# A nanobody against a Corynebacterium DNA methylase domain

The binder covers a largely hydrophobic helical face of the target, along with a neighboring loop and a tryptophan near the end of the chain. The target is a DNA methylase adenine-specific domain-containing protein from Corynebacterium, and the sequence may represent just one domain. All structures and binding outcomes here are predictions from modeled interfaces, not measurements.

Target sequence: MSFDTLQQEQARLARLYQETADKMRGQRDGVVVTPVEIVDFQIRAIKNQLATMGKTLADPDVRIIDPFGGTGIYTARLLQTSGLTPLQTTELYHFRLLVLELDETAALMAEVNLRTVHRQLTGVNPVKRVVHRVDTFTLTDEDIDRLFQEGWE

Starting nanobody (VHH): EVQLVESGGGLVRAGGSLRLSCAASLRSSNLIPYIMGWFRQDPGKEREFVAAILVSTDSTSYPDSVKGRFTISKDNARNAVYLQMNNLKPEDTAVYYCAVNVYDEEEDQFYQYWGQGTQVTVSS

Numbering runs sequentially along each chain rather than following an antibody scheme. Each variant is made from the incumbent, the best design so far, and compared with it. Mutations are always in the binder.

## CDR1 and the helical face

With Y34→S, predicted binding drops sharply. In the starting design, this CDR1 tyrosine rests against the target's helical residues L87 and T90. Serine keeps a hydroxyl but gives up the ring, and the variant has no reliable modeled pose. The likely problem is that so short a side chain cannot cover the same surface.

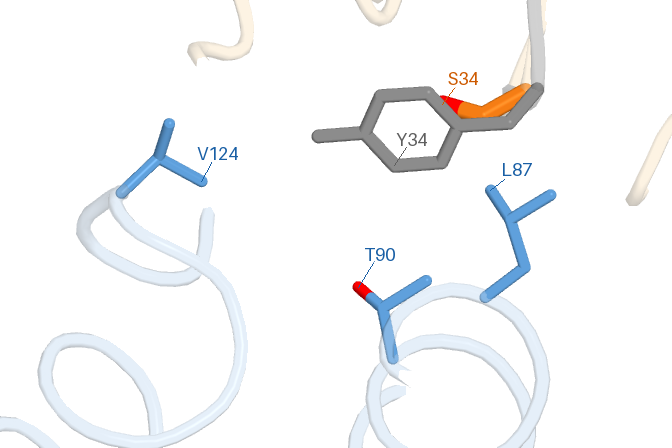
Y34→S near target L87, T90 and V124, with the old side chain in gray, the new one in orange and target residues in blue. Each close-up shows one of several predicted models, with close polar atoms joined by dashes; a bond that most other predictions lack is treated as absent in the text.

Y34→V underperforms the incumbent in the prediction, though less severely than serine. Valine is hydrophobic, which should suit L87, but it is much shorter than tyrosine and branches close to the backbone. Its complex is also uncertain, so nonpolar character alone seems insufficient.

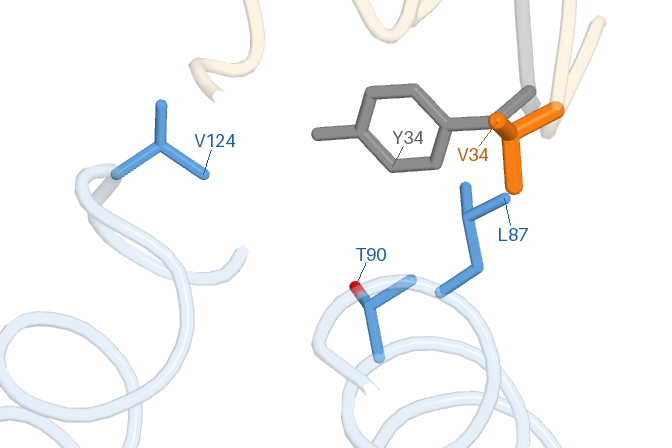
Y34→V near target L87, T90 and V124.

Judged against the incumbent, Y34→K gives much weaker predicted binding. Lysine has the reach that serine and valine lack, but it replaces a flat ring with a flexible, charged chain. Neither target L87 nor T90 offers a countercharge, which may be why no convincing pose emerges.

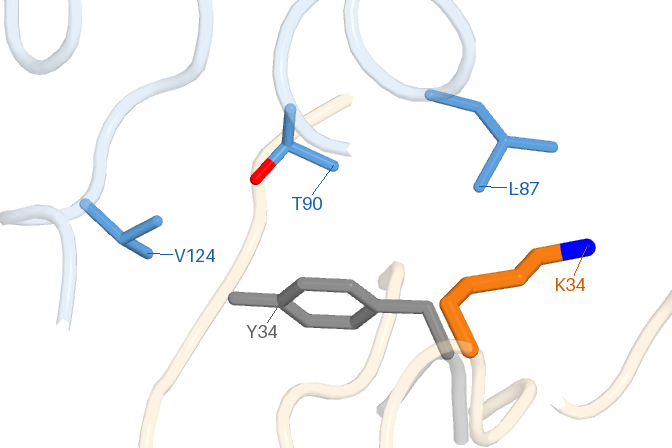
Y34→K near target L87, T90 and V124.

## Contacts across the three CDRs

For L54→D in CDR2, the computed verdict is strongly unfavorable. The leucine lies against target E91 and F95. Aspartate would take hydrophobic cover away from the phenylalanine and bring a negative charge close to the glutamate. Either could hurt, and the modeled complex is too uncertain to separate them.

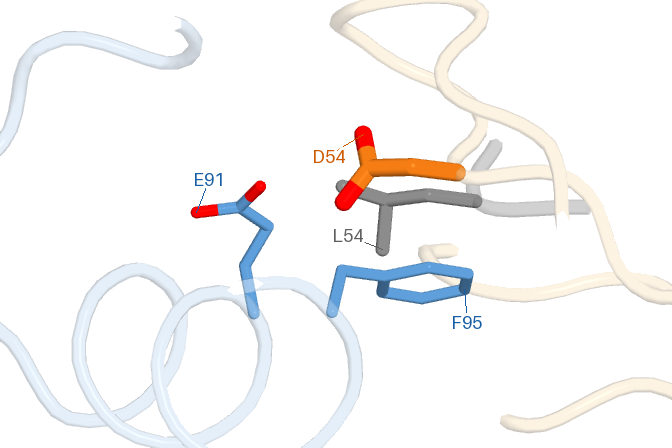
L54→D beside target E91 and F95.

With N101→D applied in CDR3, binding is predicted to be greatly reduced. The asparagine only grazes target V127, and aspartate is nearly the same shape, yet the variant cannot be placed with confidence. That faint contact does not explain such a large loss. A poorly accommodated charge or a disturbed CDR3 conformation could be responsible.

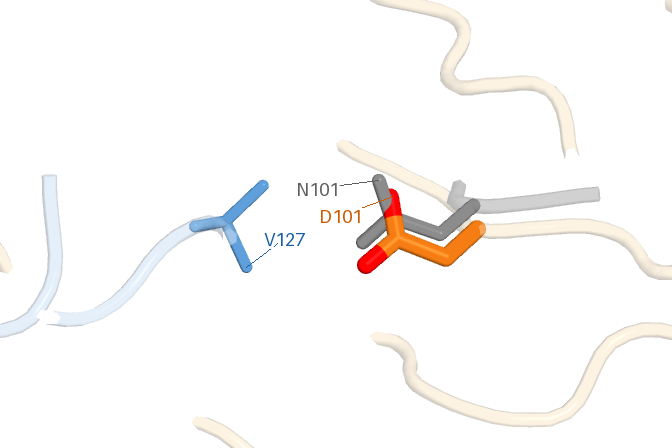
N101→D near target V127.

Back in CDR1, Y34→A sends predicted binding far down. Alanine leaves only a methyl group where the ring meets target L87 and T90, and no dependable pose results. Since it adds neither charge nor polarity, this is the most direct hint that the tyrosine side chain itself contributes.

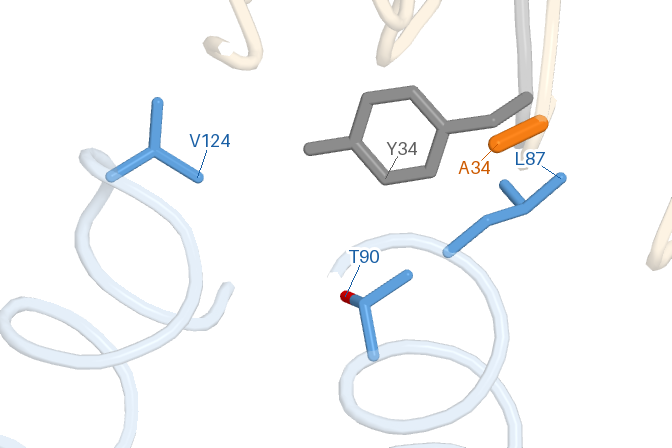
Y34→A near target L87, T90 and V124.

Y34→Q stands well below the incumbent in predicted binding. Glutamine offers length and hydrogen bonding without a charge, but it lacks the broad face that tyrosine presents to target L87 and T90, and its placement is unresolved. Small, branched, charged and neutral polar replacements all lose, which suggests that the position needs the bulk and shape of the ring.

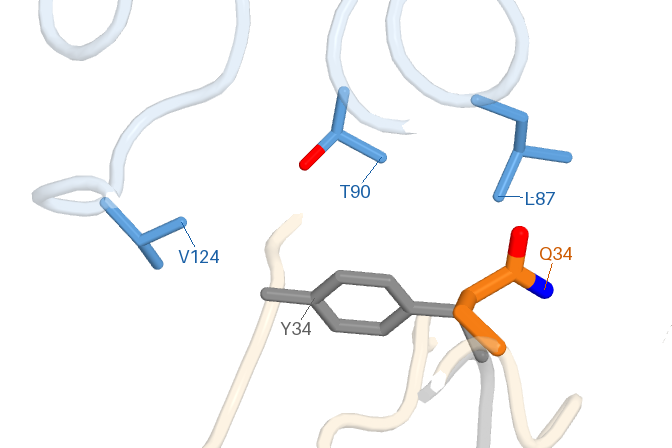
Y34→Q near target L87, T90 and V124.

Compared with the incumbent, Q112→V weakens predicted binding. This CDR3 glutamine has only marginal contact with target V127. A second valine might seem a natural partner, but it is shorter than glutamine and has no side-chain hydrogen bonding. With no trustworthy pose for the variant, the contacts leave the cause open.

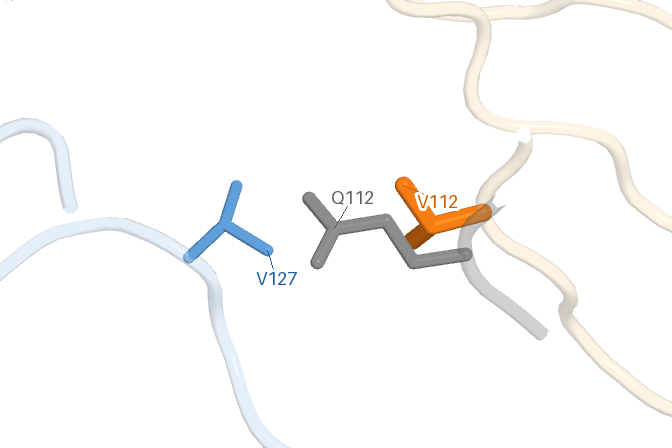
Q112→V near target V127.

The computed call on I53→W is unfavorable. This CDR2 isoleucine scarcely reaches target F95, so it has little direct contact to lose, and the tryptophan variant yields no clear binding arrangement. The large ring may disturb the loop that holds the neighboring binder residue L54, although that is only an inference.

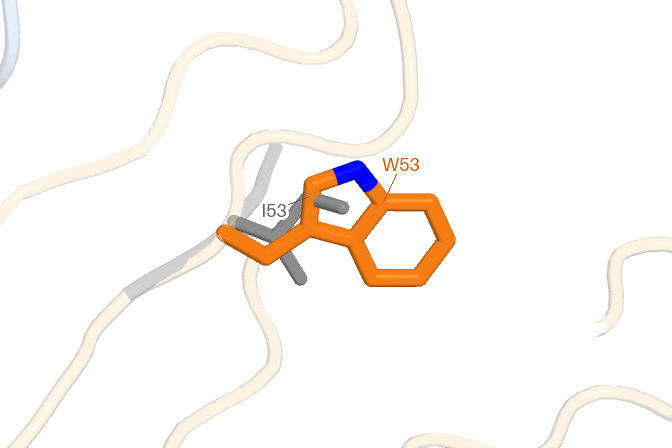
I53→W, with no target residue close enough to be drawn.

With I35→T, binding is expected to be much weaker. The CDR1 isoleucine sits against target H94 and F95. Threonine keeps the branching but is smaller and brings a hydroxyl to those rings. The variant has no secure pose of its own, plausibly because this spot needs a fully nonpolar side chain. The starting design is still the incumbent.

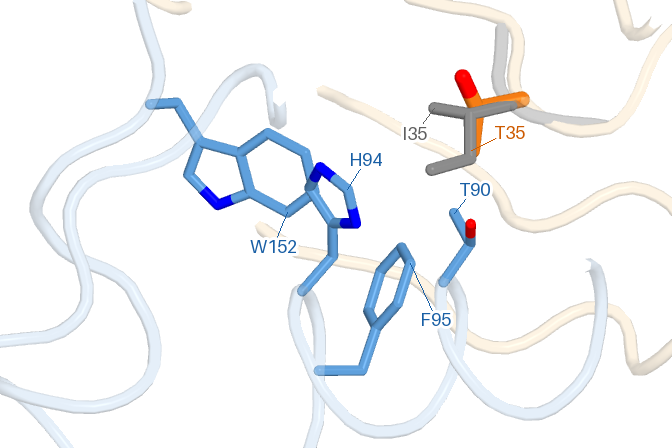
I35→T laid onto the earlier design's pose, with target T90, H94, F95 and W152.

## CDR2 and CDR1 around target E91 and F95

When S59→R is made in CDR2, predicted binding goes up. The serine touches only target F95. Arginine keeps that contact, reaches target P60 and forms a salt bridge with target E91. This site suits a long side chain that can lie along an aromatic ring and deliver a positive charge to an acid. It also comes close to the target's R96, but any repulsion is apparently outweighed.

The binder shifts on the target as well. Its Y34 leaves L87 and T90 and hydrogen-bonds to the backbone of target N125, while its I35 trades F95 for V127 and W152. The gain may therefore reflect the new pose as well as the salt bridge. This variant becomes the incumbent, and R59 is carried forward.

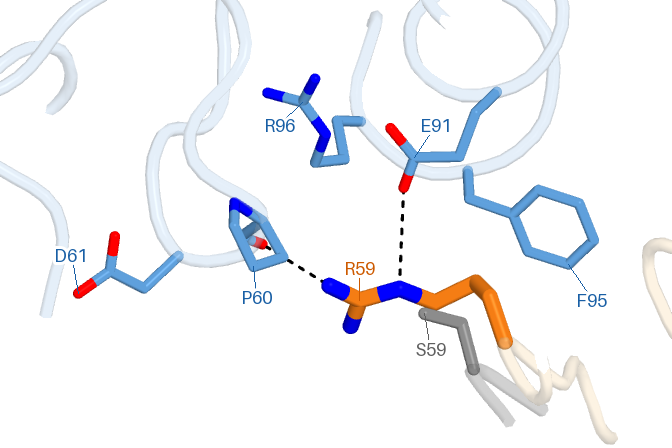
S59→R among target P60, D61, E91, F95 and R96.

Set against this new incumbent, L54→R falls far short in the prediction. The leucine still contacts target E91 and F95, so arginine might look like another way to pair with the glutamate, but the model finds no credible complex. Both charges have now lost at this position, which points to a need for compact hydrophobic contact. Binder R59 also already engages E91, so a second arginine may crowd it.

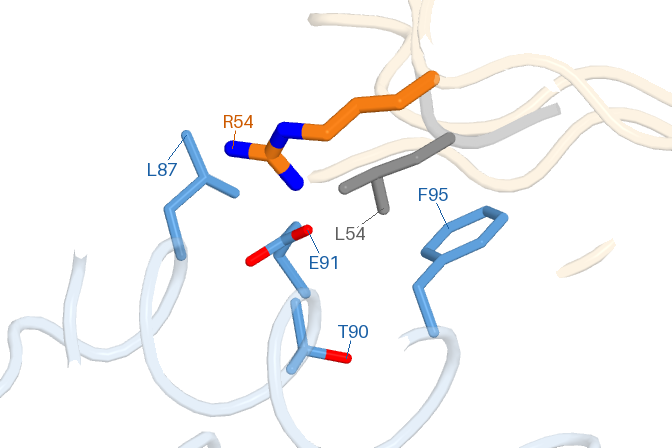
L54→R near target L87, T90, E91 and F95.

Relative to the incumbent, I35→H brings a large loss of predicted binding. In the shifted pose, the isoleucine nestles against target H94, V127 and W152. Histidine is flat and more polar, and the variant does not settle into a reliable pose. Together with the threonine result, this suggests that position 35 favors an aliphatic side chain in either arrangement.

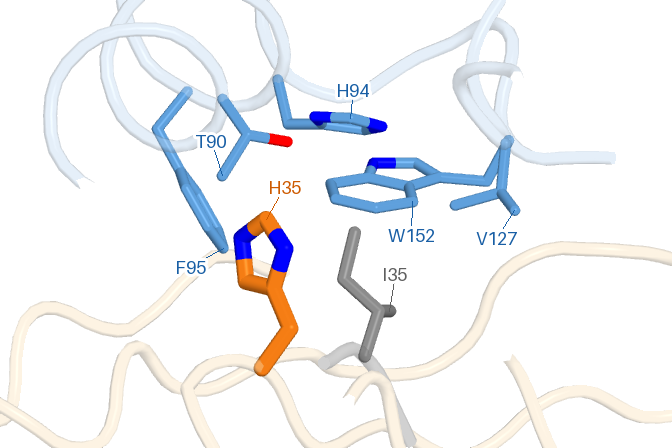
I35→H near target T90, H94, F95, V127 and W152.

S56→I in CDR2 comes out as strongly unfavorable for predicted binding. The serine touches target L87, so a larger hydrophobic residue looks reasonable, yet the resulting complex is poorly defined. There may be too little room, or the loop may not tolerate a branched side chain. The contacts do not tell which.

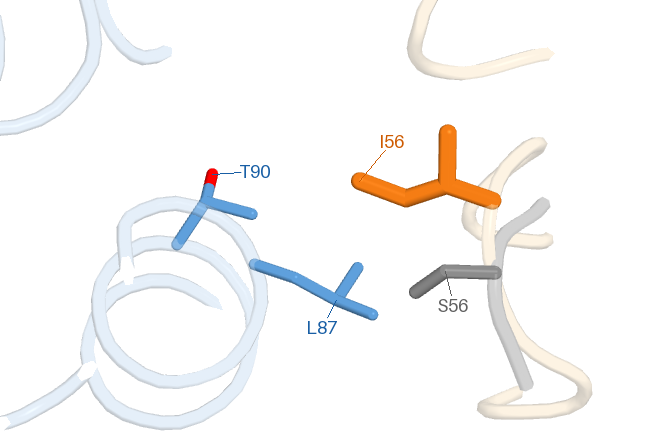
S56→I near target L87 and T90.

## CDR3 and the target loop around N125

With F110→Q applied, predicted binding is greatly enhanced. In the incumbent, this CDR3 phenylalanine leans on target N125 but cannot satisfy its polar groups. Glutamine keeps that contact and adds hydrogen bonds to target R119 and to both the side chain and backbone of N125. Its amide can donate and accept hydrogen bonds, which probably fits this polar patch better than a ring does. The variant becomes the incumbent, carrying both R59 and Q110.

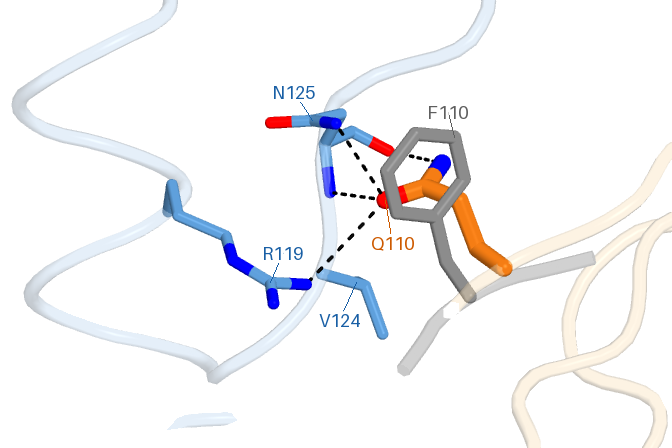
F110→Q beside target R119, V124 and N125.

Changing that position again with Q110→K makes predicted binding fall steeply. Lysine still touches target N125, but the hydrogen bonds to N125 and R119 disappear, and binder Y34 loses its contact with target V127. Lysine's amine cannot accept a hydrogen bond and would bring positive charge toward R119. Length and polarity alone therefore seem insufficient, and Q110 stays.

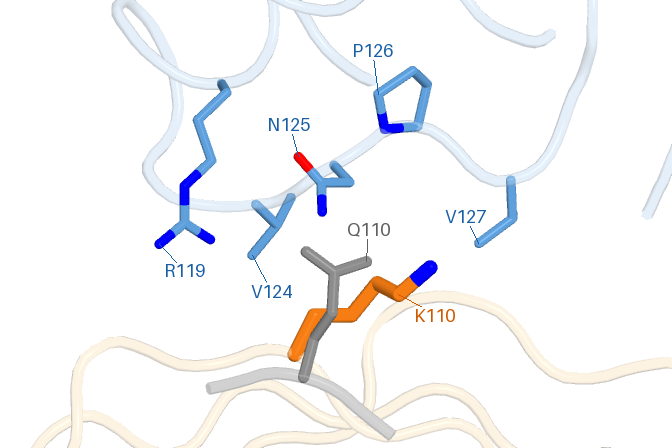
Q110→K near target R119, V124, N125, P126 and V127.

## The whole interface

The best design overall is S59→R/F110→Q. Its predicted binding is far better than that of the starting nanobody, and its interface is modeled with confidence.

Final sequence: EVQLVESGGGLVRAGGSLRLSCAASLRSSNLIPYIMGWFRQDPGKEREFVAAILVSTDRTSYPDSVKGRFTISKDNARNAVYLQMNNLKPEDTAVYYCAVNVYDEEEDQQYQYWGQGTQVTVSS

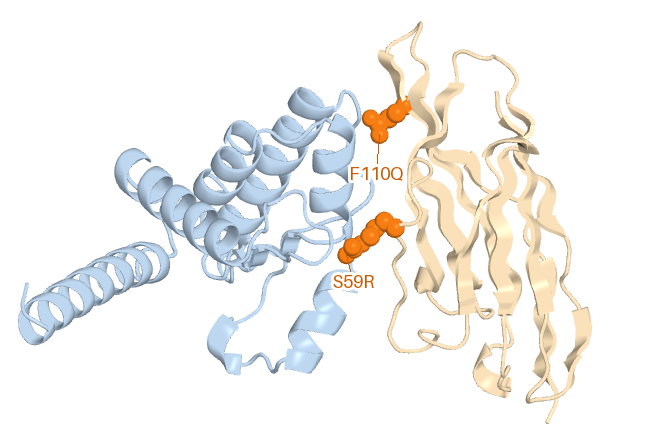
The final complex, with the target in pale blue, the binder in pale orange and the side chains that differ from the start as orange spheres.

The predictions favor a hydrophobic center with well-matched polar groups around it. Binder I35 supplies an aliphatic side chain against target H94, V127 and W152, and L54 does the same against E91 and F95. Tyrosine is preferred at 34, where it finally lies against target V124 and V127 and bonds to the N125 backbone, although its replacements were tried only in the starting design. Binder F39, F49, A52 and S61 surround target W152, with S61 also hydrogen-bonding to Q149 and W152, but these positions are untested.

Among the polar contacts, the models favor a long, positive side chain at 59 to pair with target E91. They favor a neutral amide at 110 to link target R119 and N125, next to a salt bridge between binder D108 and R119.

The changes to avoid, on these predictions, are removing the ring at 34, adding polarity at 35, placing either charge at 54, and putting aspartate at 101 or lysine at 110. Tryptophan at 53, isoleucine at 56 and valine at 112 are also disfavored, so a light contact is not by itself a reason to make a residue bulkier or more hydrophobic.